Target: HEPN domain-containing protein, from Bacteria: MKHDAAVGNALVLYRLESAGEKLTAAKDLLENKHYKDSVSRSYYAIFTAARALLATRQLDSSKHSGVISLFNQHFVKNGFICKDASKWLERAKLYREQADYGDFYIVSREEAEAQIKSATQFIEEVEKAIEKTK
Starting binder, a nanobody numbered sequentially along the chain: QVQLQESGGGLVQAGGSLRLSCAASGRTSSIVTMGWFRQAPGTEREFVAAITTSLASTYYADSVKGRFTISIDKAKNTVYLQMNSLKPEDTAVYYCAALVQLAENVFYAYWGQGTQVTVSS

Computed backbone of the complex, before any changes:
């Protein structure tokens, strides 16, 4: 068995902590001029925070696209979380995909900084949304 | 396998305090979160508090925030719940739980047998 509703709060907490750790890693990579890796960490910070919110309703998917779809369907479309959260998640996915598939794709410092800012805002909005599920 | 043993329950008057302990044994290195849940007669089990094993991040149910404190002794694999300003509505069987990560997205929960807390008015 994966987990039940009774332990969902424990999983939420773990994923929020993990998202924060990934954001810290993104900042460290930025400071060391590893901009492509920084953008990747910002995406995983956002993605992990989205999974924390999904865990409040025992939702999950084994695929990144499934997580994003569930997040938008269950939290964004009904206004439970602001529409900016959907935009931040979708943009982060696009930047990560460009970094993964572009052999010589260069990520600027400005792009990496913008993604850290978006991930910070996303985590803040997820924290507010999780408080509403209590 | 993870085994959880709660202790510290009992009878206490309203306004009093109790400290619950939960010792984990077995394959404890995979535990990512430990927590407390409670169930009163005629109700569903409800979340009380949780703490992560890595950074000791905490999370509390609104009904206990400010009165209960969760803490962890990582060296002993033991989590504590300090319950202050107890109310009759805190009366319940308290269960320790451990969330174990088996793979990136595979989690299992282990439960203790529970310890009774009774708060008299």
């Amino acid at each position: 068995m994966k987990h039940d509703a009774a332990v969902g709060n424990a999983l939420v907490l773990y994923r929020l902590e993990s998202a924060g750790e990934k954001l810290t890693a993104a900042k460290d990579l930025l400071e060391n001029k590893h901009y492509k890796d920084s953008v990747s960490r910002s995406y995983y910070a956002i993605f992990t925070a989205a999974r924390a919110l999904l865990a409040t309703r025992q939702l999950d998917s084994s695929k990144h696209s499934g997580v994003i779809s569930l997040f938008n369907q269950h939290f964004v479309k009904n206004g439970f979380i602001c529409k900016d959260a959907s935009k931040w998640l979708e943009r982060a996915k696009l930047y990560r995909e460009q970094a993964d598939y572009g052999d010589f794709y260069i990520v600027s410092r400005e792009e990496a900084e913008a993604q850290i800012k978006s991930a910070t805002q996303f985590i803040e909005e997820v924290e507010k949304a999780i408080e509403k599920t209590k | 396998q993870v085994q959880l043993q709660e202790s510290g329950g009992g009878l206490v008057q309203a306004g009093g305090s109790l400290r619950l302990s939960c010792a984990a044994s077995g394959r404890t290195s995979s535990i990512v979160t430990m927590g407390w849940f409670r169930q009163a007669p005629g109700t569903e089990r409800e979340f009380v508090a949780a703490i992560t094993t890595s950074l000791a991040s905490t999370y509390y149910a609104d009904s206990v925030k400010g009165r209960f404190t969760i803490s962890i002794d990582k060296a002993k694999n033991t989590v504590y719940l300090q319950m202050n300003s107890l109310k009759p509505e805190d009366t319940a069987v308290y269960y320790c739980a451990a969330l174990v990560q088996l793979a990136e997205n595979v989690f299992y929960a282990y439960w203790g047998q529970g310890t009774q807390v009774t708060v008299s008015s």

The binding effects reported here are all predictions, as are the structures behind them; nothing was measured.

## Variant 1: T33->I/T58->S

For variant T33->I/T58->S, predicted target affinity versus the template was much lower. In the template, T33 in CDR1 rested against target A10, while T58 in CDR2 only grazed target L13. With both changes in place, the model no longer settled on a trustworthy placement of the binder, so there were no new contacts to read. Isoleucine is bulkier than threonine and may have been too large for the space beside A10, but the two changes were made together and the drop could not be assigned to either. The template stayed as it was.

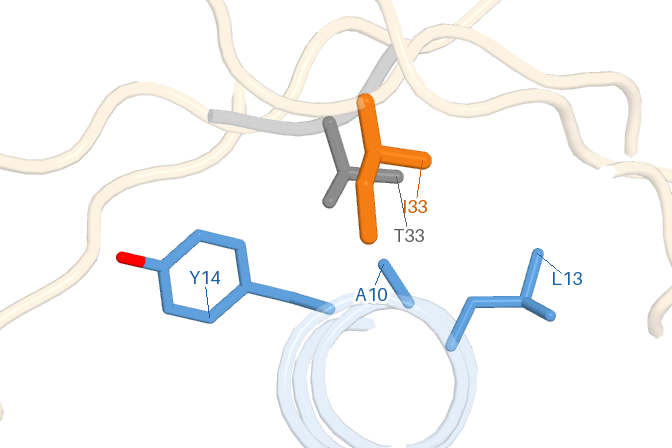
Close-up of T33->I, with the old side chain in gray, the new one in orange and target residues A10, L13 and Y14 in blue. Throughout, dashed lines are the polar contacts of just the one model drawn; the description keeps to bonds found in a majority of the models.

## Variant 2: L55->G/Y108->E

On the matter of L55->G/Y108->E, predicted binding suffered. L55 in CDR2 had lain against target E17 and E21 and had given a backbone H-bond to E17. G55 kept no lasting contact with the target, as might be expected once the side chain was gone. Y108 in CDR3 had made no steady contact of its own; E108 touched target M1. Nearby, S54 gained an H-bond to E17 and S57 moved against L13, but N105 lost its packing against target R51. The changes were not separated, so the loss belonged to the pair. The template was kept.

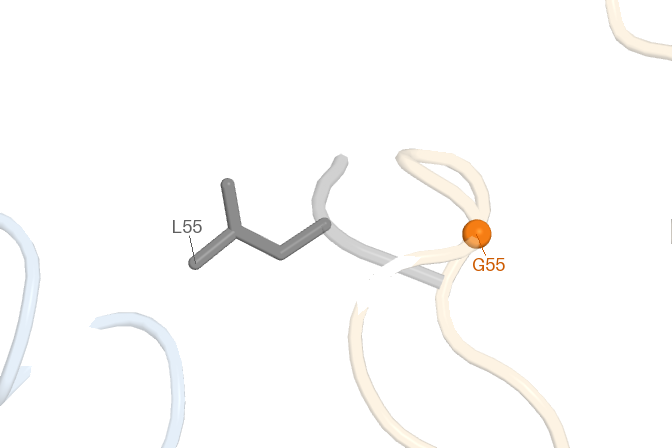
Close-up of L55->G, with the old binder laid onto the new pose; no target residue is close enough to be drawn.

## Variant 3: T52->S

Here T52->S was examined, and predicted binding to the target was strongly diminished by it. T52 in CDR2 did two jobs in the template: it lay against target L13 and E17, and it formed an H-bond to E17. Serine keeps the hydroxyl but lacks threonine's methyl group. The model gave no reliable pose for the variant, so the fate of each contact was unknown. The likeliest reading is that the small methyl group mattered beside L13. The template did not change.

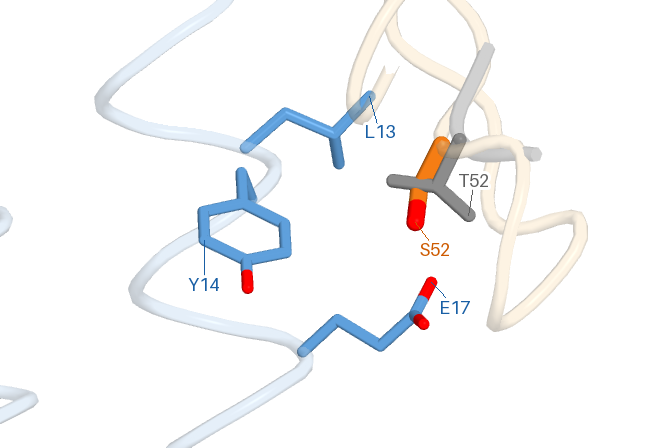
Close-up of T52->S, with the variant laid onto the earlier design's pose and target residues L13, Y14 and E17 drawn.

## Variant 4: Y108->L

What was modeled in this case was Y108->L, and it appeared to impair binding to the target. Neither the tyrosine nor the leucine at this CDR3 position held a steady contact with the target. The one recorded difference was at a neighbor, N105, which no longer packed against target R51. Y108 may therefore have supported the loop indirectly, though the contacts alone did not establish that. The template was retained.

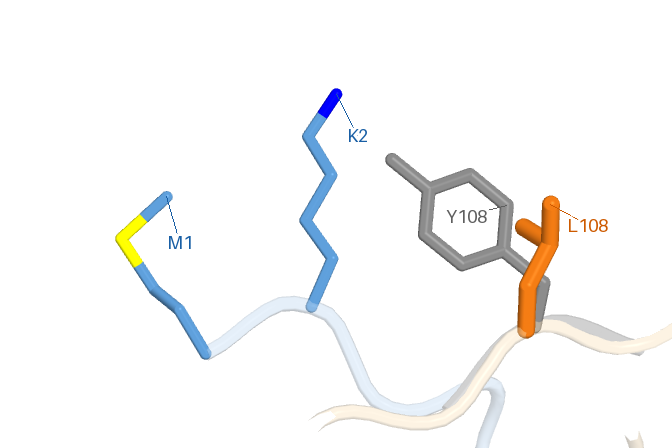
Close-up of Y108->L, with target residues M1 and K2 drawn.

## Variant 5: L99->V/N105->W

For variant L99->V/N105->W, predicted target affinity versus the template was much lower. Both positions are in CDR3. L99 had rested on target A10 and L11, a greasy patch, and N105 had packed against target R51 while forming an H-bond to it. The model found no dependable pose for the double variant. Valine offers less surface to A10 and L11, and tryptophan replaces a compact polar group with a large aromatic one, so either change could have contributed. The pair left that open, and the template went forward unaltered.

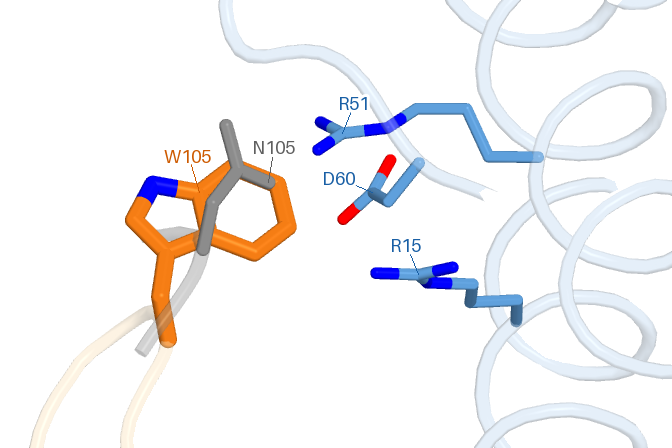
Close-up of N105->W, with target residues R15, R51 and D60 drawn.

## Variant 6: Y108->R

On the matter of Y108->R, predicted binding suffered. As with the tyrosine before it, R108 made no steady contact with the target, and N105 again lost its packing against target R51. A positive charge at this CDR3 position thus fared no better than the greasy leucine. The direct contacts did not explain the drop; an indirect effect on the loop remained a possibility. The template was unchanged.

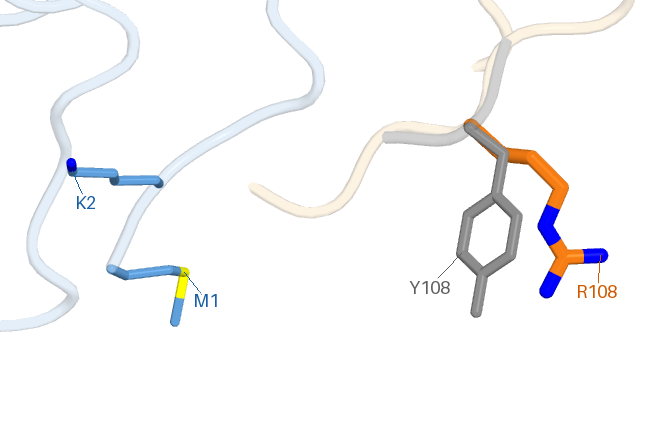
Close-up of Y108->R, with target residues M1 and K2 drawn.

## Variant 7: L55->S/T58->D

Here L55->S/T58->D was examined, and predicted binding to the target was strongly diminished by it. L55 had covered target E17 and E21 and supplied a backbone H-bond to E17, while T58 had made only marginal contact with L13. No pose of the variant could be trusted. Serine is smaller and more polar than leucine, and aspartate brings a negative charge to a CDR2 surface that already faces two target glutamates, which probably did not help. The two effects could not be told apart. The template stood.

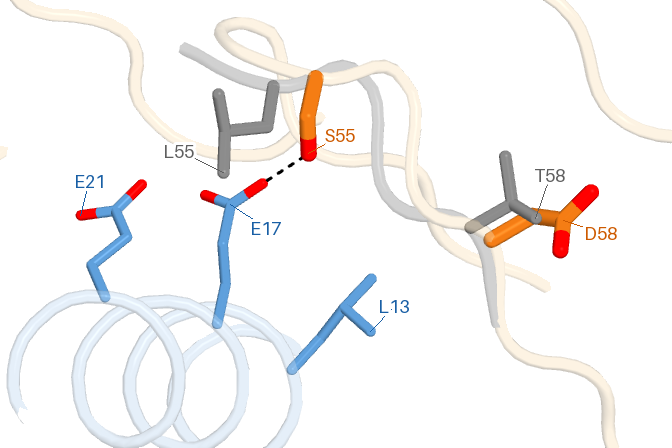
Close-up of L55->S and T58->D, with target residues L13, E17 and E21 drawn.

## Variant 8: N105->D

What was modeled in this case was N105->D, and it appeared to impair binding to the target. The CDR3 asparagine had packed against target R51 and formed an H-bond to it. D105, almost the same size but negatively charged, made a salt bridge with R51 instead. That contact looks favorable on paper, so the listed contacts did not account for the drop. The template kept its asparagine.

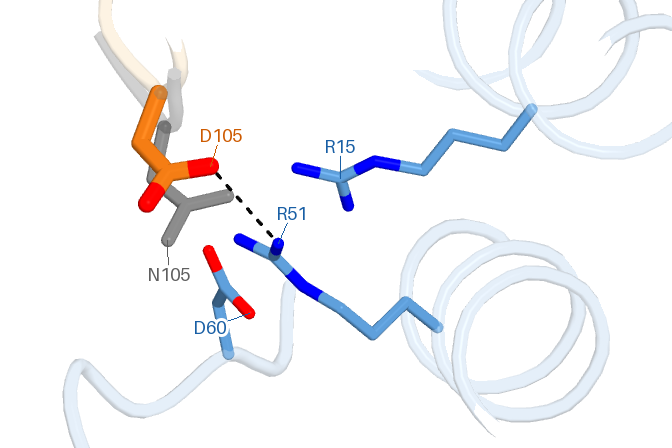
Close-up of N105->D, with target residues R15, R51 and D60 drawn.

## Variant 9: T33->V

For variant T33->V, predicted target affinity versus the template was higher. T33 had touched only target A10; V33 lay against both A10 and Y14. Y59 also gained contact with target I130, while A109 gave up its contact with V7. Valine is close to threonine in size but swaps a hydroxyl for a methyl group, which plausibly suits the nonpolar surface here better. T33->V was carried forward into the template.

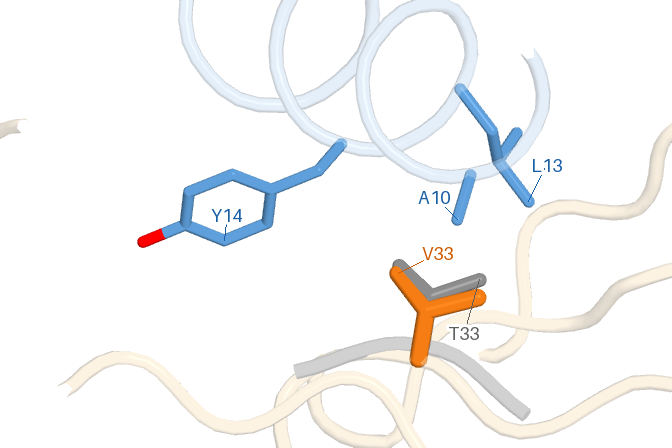
Close-up of T33->V, with target residues A10, L13 and Y14 drawn.

## Variant 10: S57->V

On the matter of S57->V, predicted binding suffered badly. S57 in CDR2 had formed an H-bond to target E17. V57 packed against L13 and E17 but could not make that bond with its side chain. The backbone of L55 did gain an H-bond to E17, evidently without making up the difference. The likely reason is that a nonpolar side chain left the charged E17 without its polar partner. The template, now with V33, stayed in place.

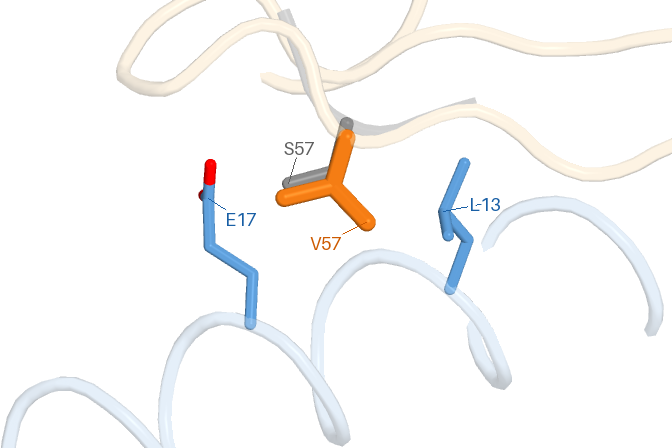
Close-up of S57->V, with target residues L13 and E17 drawn.

## Variant 11: S54->K

Here S54->K was examined, and predicted binding to the target was enhanced by it. S54 in CDR2 had come only marginally close to target E17 and E21. K54 reached E21, lay against it and formed a salt bridge with it. A positive charge facing an acidic part of the target is the natural explanation. S54->K joined T33->V in the template.

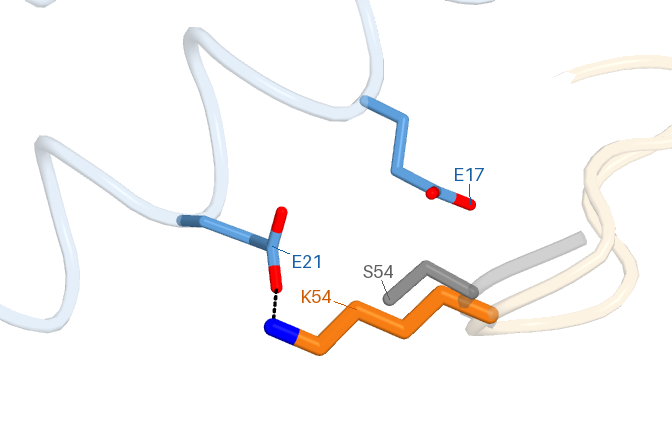
Close-up of S54->K, with target residues E17 and E21 drawn.

## Variant 12: V33->L

What was modeled in this case was V33->L, and it appeared to impair binding to the target severely. V33 had rested on target A10 and Y14; L33 kept A10 but exchanged Y14 for L13. Elsewhere, F47 and Y59 both lost contact with target N9, and Y59 also lost I130. Leucine is just as greasy as valine but larger, so size was the probable problem. The template kept V33.

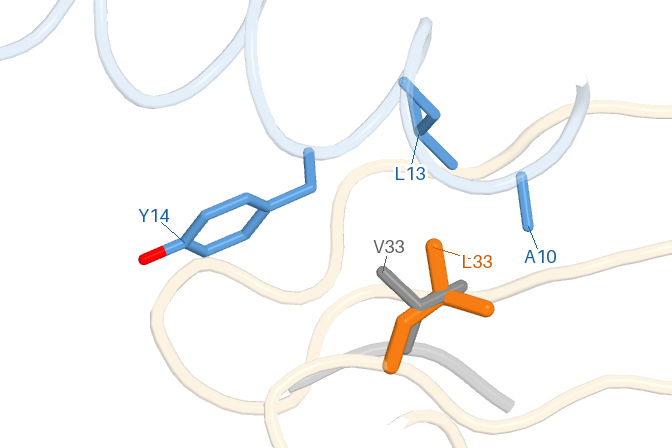
Close-up of V33->L, with target residues A10, L13 and Y14 drawn.

## Variant 13: S57->N/Y59->D

For variant S57->N/Y59->D, predicted target affinity versus the template was higher. N57 preserved the H-bond to target E17. The change at 59 was more drastic: Y59 had spread over target N9, V12, L13, I130 and K134, whereas D59 touched only L13, made a salt bridge with K134 and sat close to the like-charged E131. Around them, N105 exchanged its H-bond to R51 for ones to R15 and D60, and W111 gained contact with V7. Y60 lost its backbone H-bond to K134, and D62 its contact with the same residue. The new salt bridge may have helped offset the lost surface, but the pair was never split. Both changes entered the template.

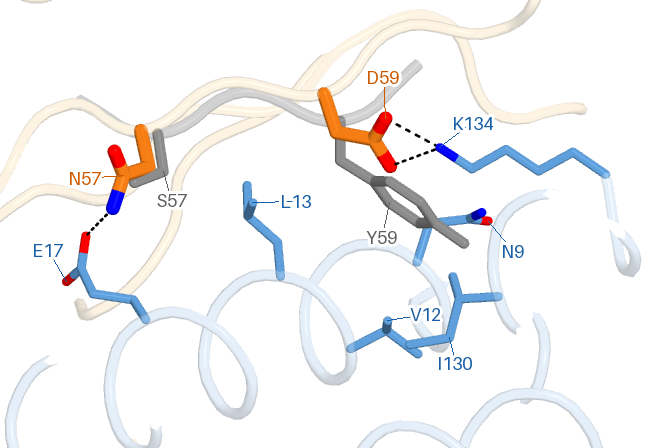
Close-up of Y59->D and S57->N, with target residues N9, V12, L13, E17, I130 and K134 drawn.

## Variant 14: T52->H

On the matter of T52->H, predicted binding suffered badly. T52 still lay against target L13 and E17 and held its H-bond to E17. Histidine can also form H-bonds, but it is much larger, and the model returned no pose worth trusting. Crowding was a reasonable suspicion, though no contacts were available to confirm it. The template retained T52.

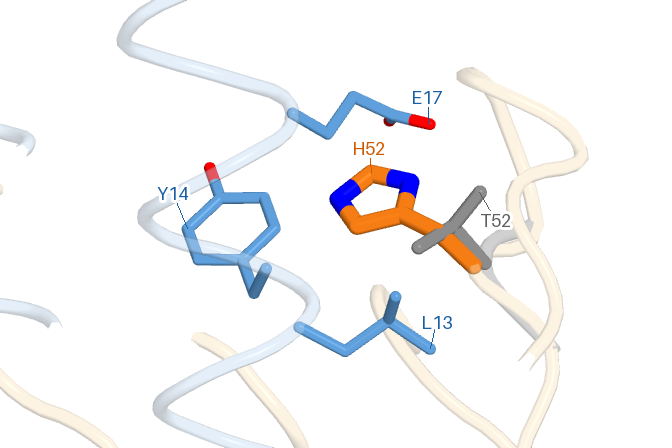
Close-up of T52->H, with the variant laid onto the earlier design's pose and target residues L13, Y14 and E17 drawn.

## Variant 15: L55->V/L99->H

Here L55->V/L99->H was examined, and predicted binding to the target was strongly diminished by it. V55, shorter than leucine, kept E17 but no longer reached E21. H99 held on to A10 but traded L11 for A6. N105 regained an H-bond to R51, and W111 lost V7. A more polar ring at 99 probably suited the nonpolar patch less well than leucine, but the shared outcome could not be divided between the changes. The template was left alone.

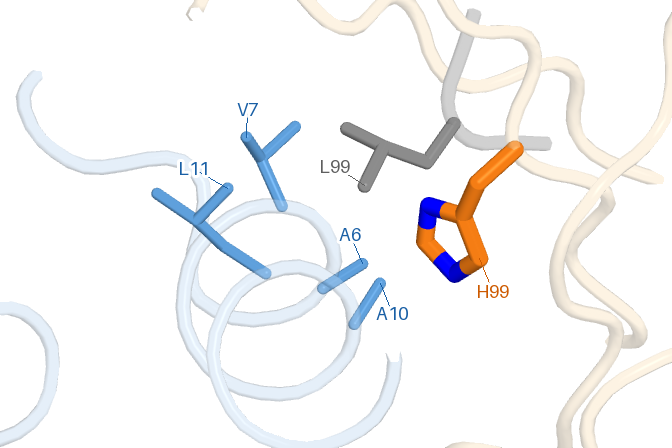
Close-up of L99->H, with target residues A6, V7, A10 and L11 drawn.

## Final design and what the target wants

The best design carried T33->V, S54->K, S57->N and Y59->D, and its predicted affinity was far higher than that of the starting binder: QVQLQESGGGLVQAGGSLRLSCAASGRTSSIVVMGWFRQAPGTEREFVAAITTKLANTDYADSVKGRFTISIDKAKNTVYLQMNSLKPEDTAVYYCAALVQLAENVFYAYWGQGTQVTVSS

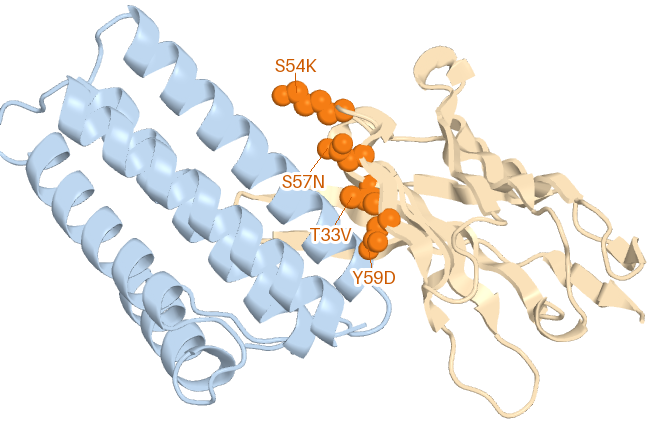
The whole final complex, with the target in pale blue, the binder in pale orange and the side chains that differ from the start as orange spheres.

The predictions favor a binder that meets this target with a compact greasy center and a polar, partly positive edge. At the center, position 33 wants a small nonpolar side chain: valine did better than threonine, leucine did much worse, and isoleucine failed in a pair. L99, against A10 and L11, is best left as leucine, although both of its replacements were tested alongside other changes.

CDR2 has to satisfy target E17 and E21. T52 tolerated neither a smaller serine nor a larger histidine. Position 57 wants a polar side chain that can bond to E17, since valine there was costly. Lysine at 54 suits E21. L55 seems worth keeping, though glycine, serine and valine were each tried only in company. Aspartate at 59 can pair with K134, but its benefit was seen only together with S57->N.

In CDR3, N105 is better left alone: aspartate lowered the prediction despite its salt bridge, and tryptophan failed in a pair. Y108 should also stay, since leucine and arginine each hurt alone and glutamate did so in a pair, for reasons its own contacts do not show. The main things to avoid are extra bulk at 33 or 52, a nonpolar side chain at 57, and the assumption that a residue without contacts is free to change.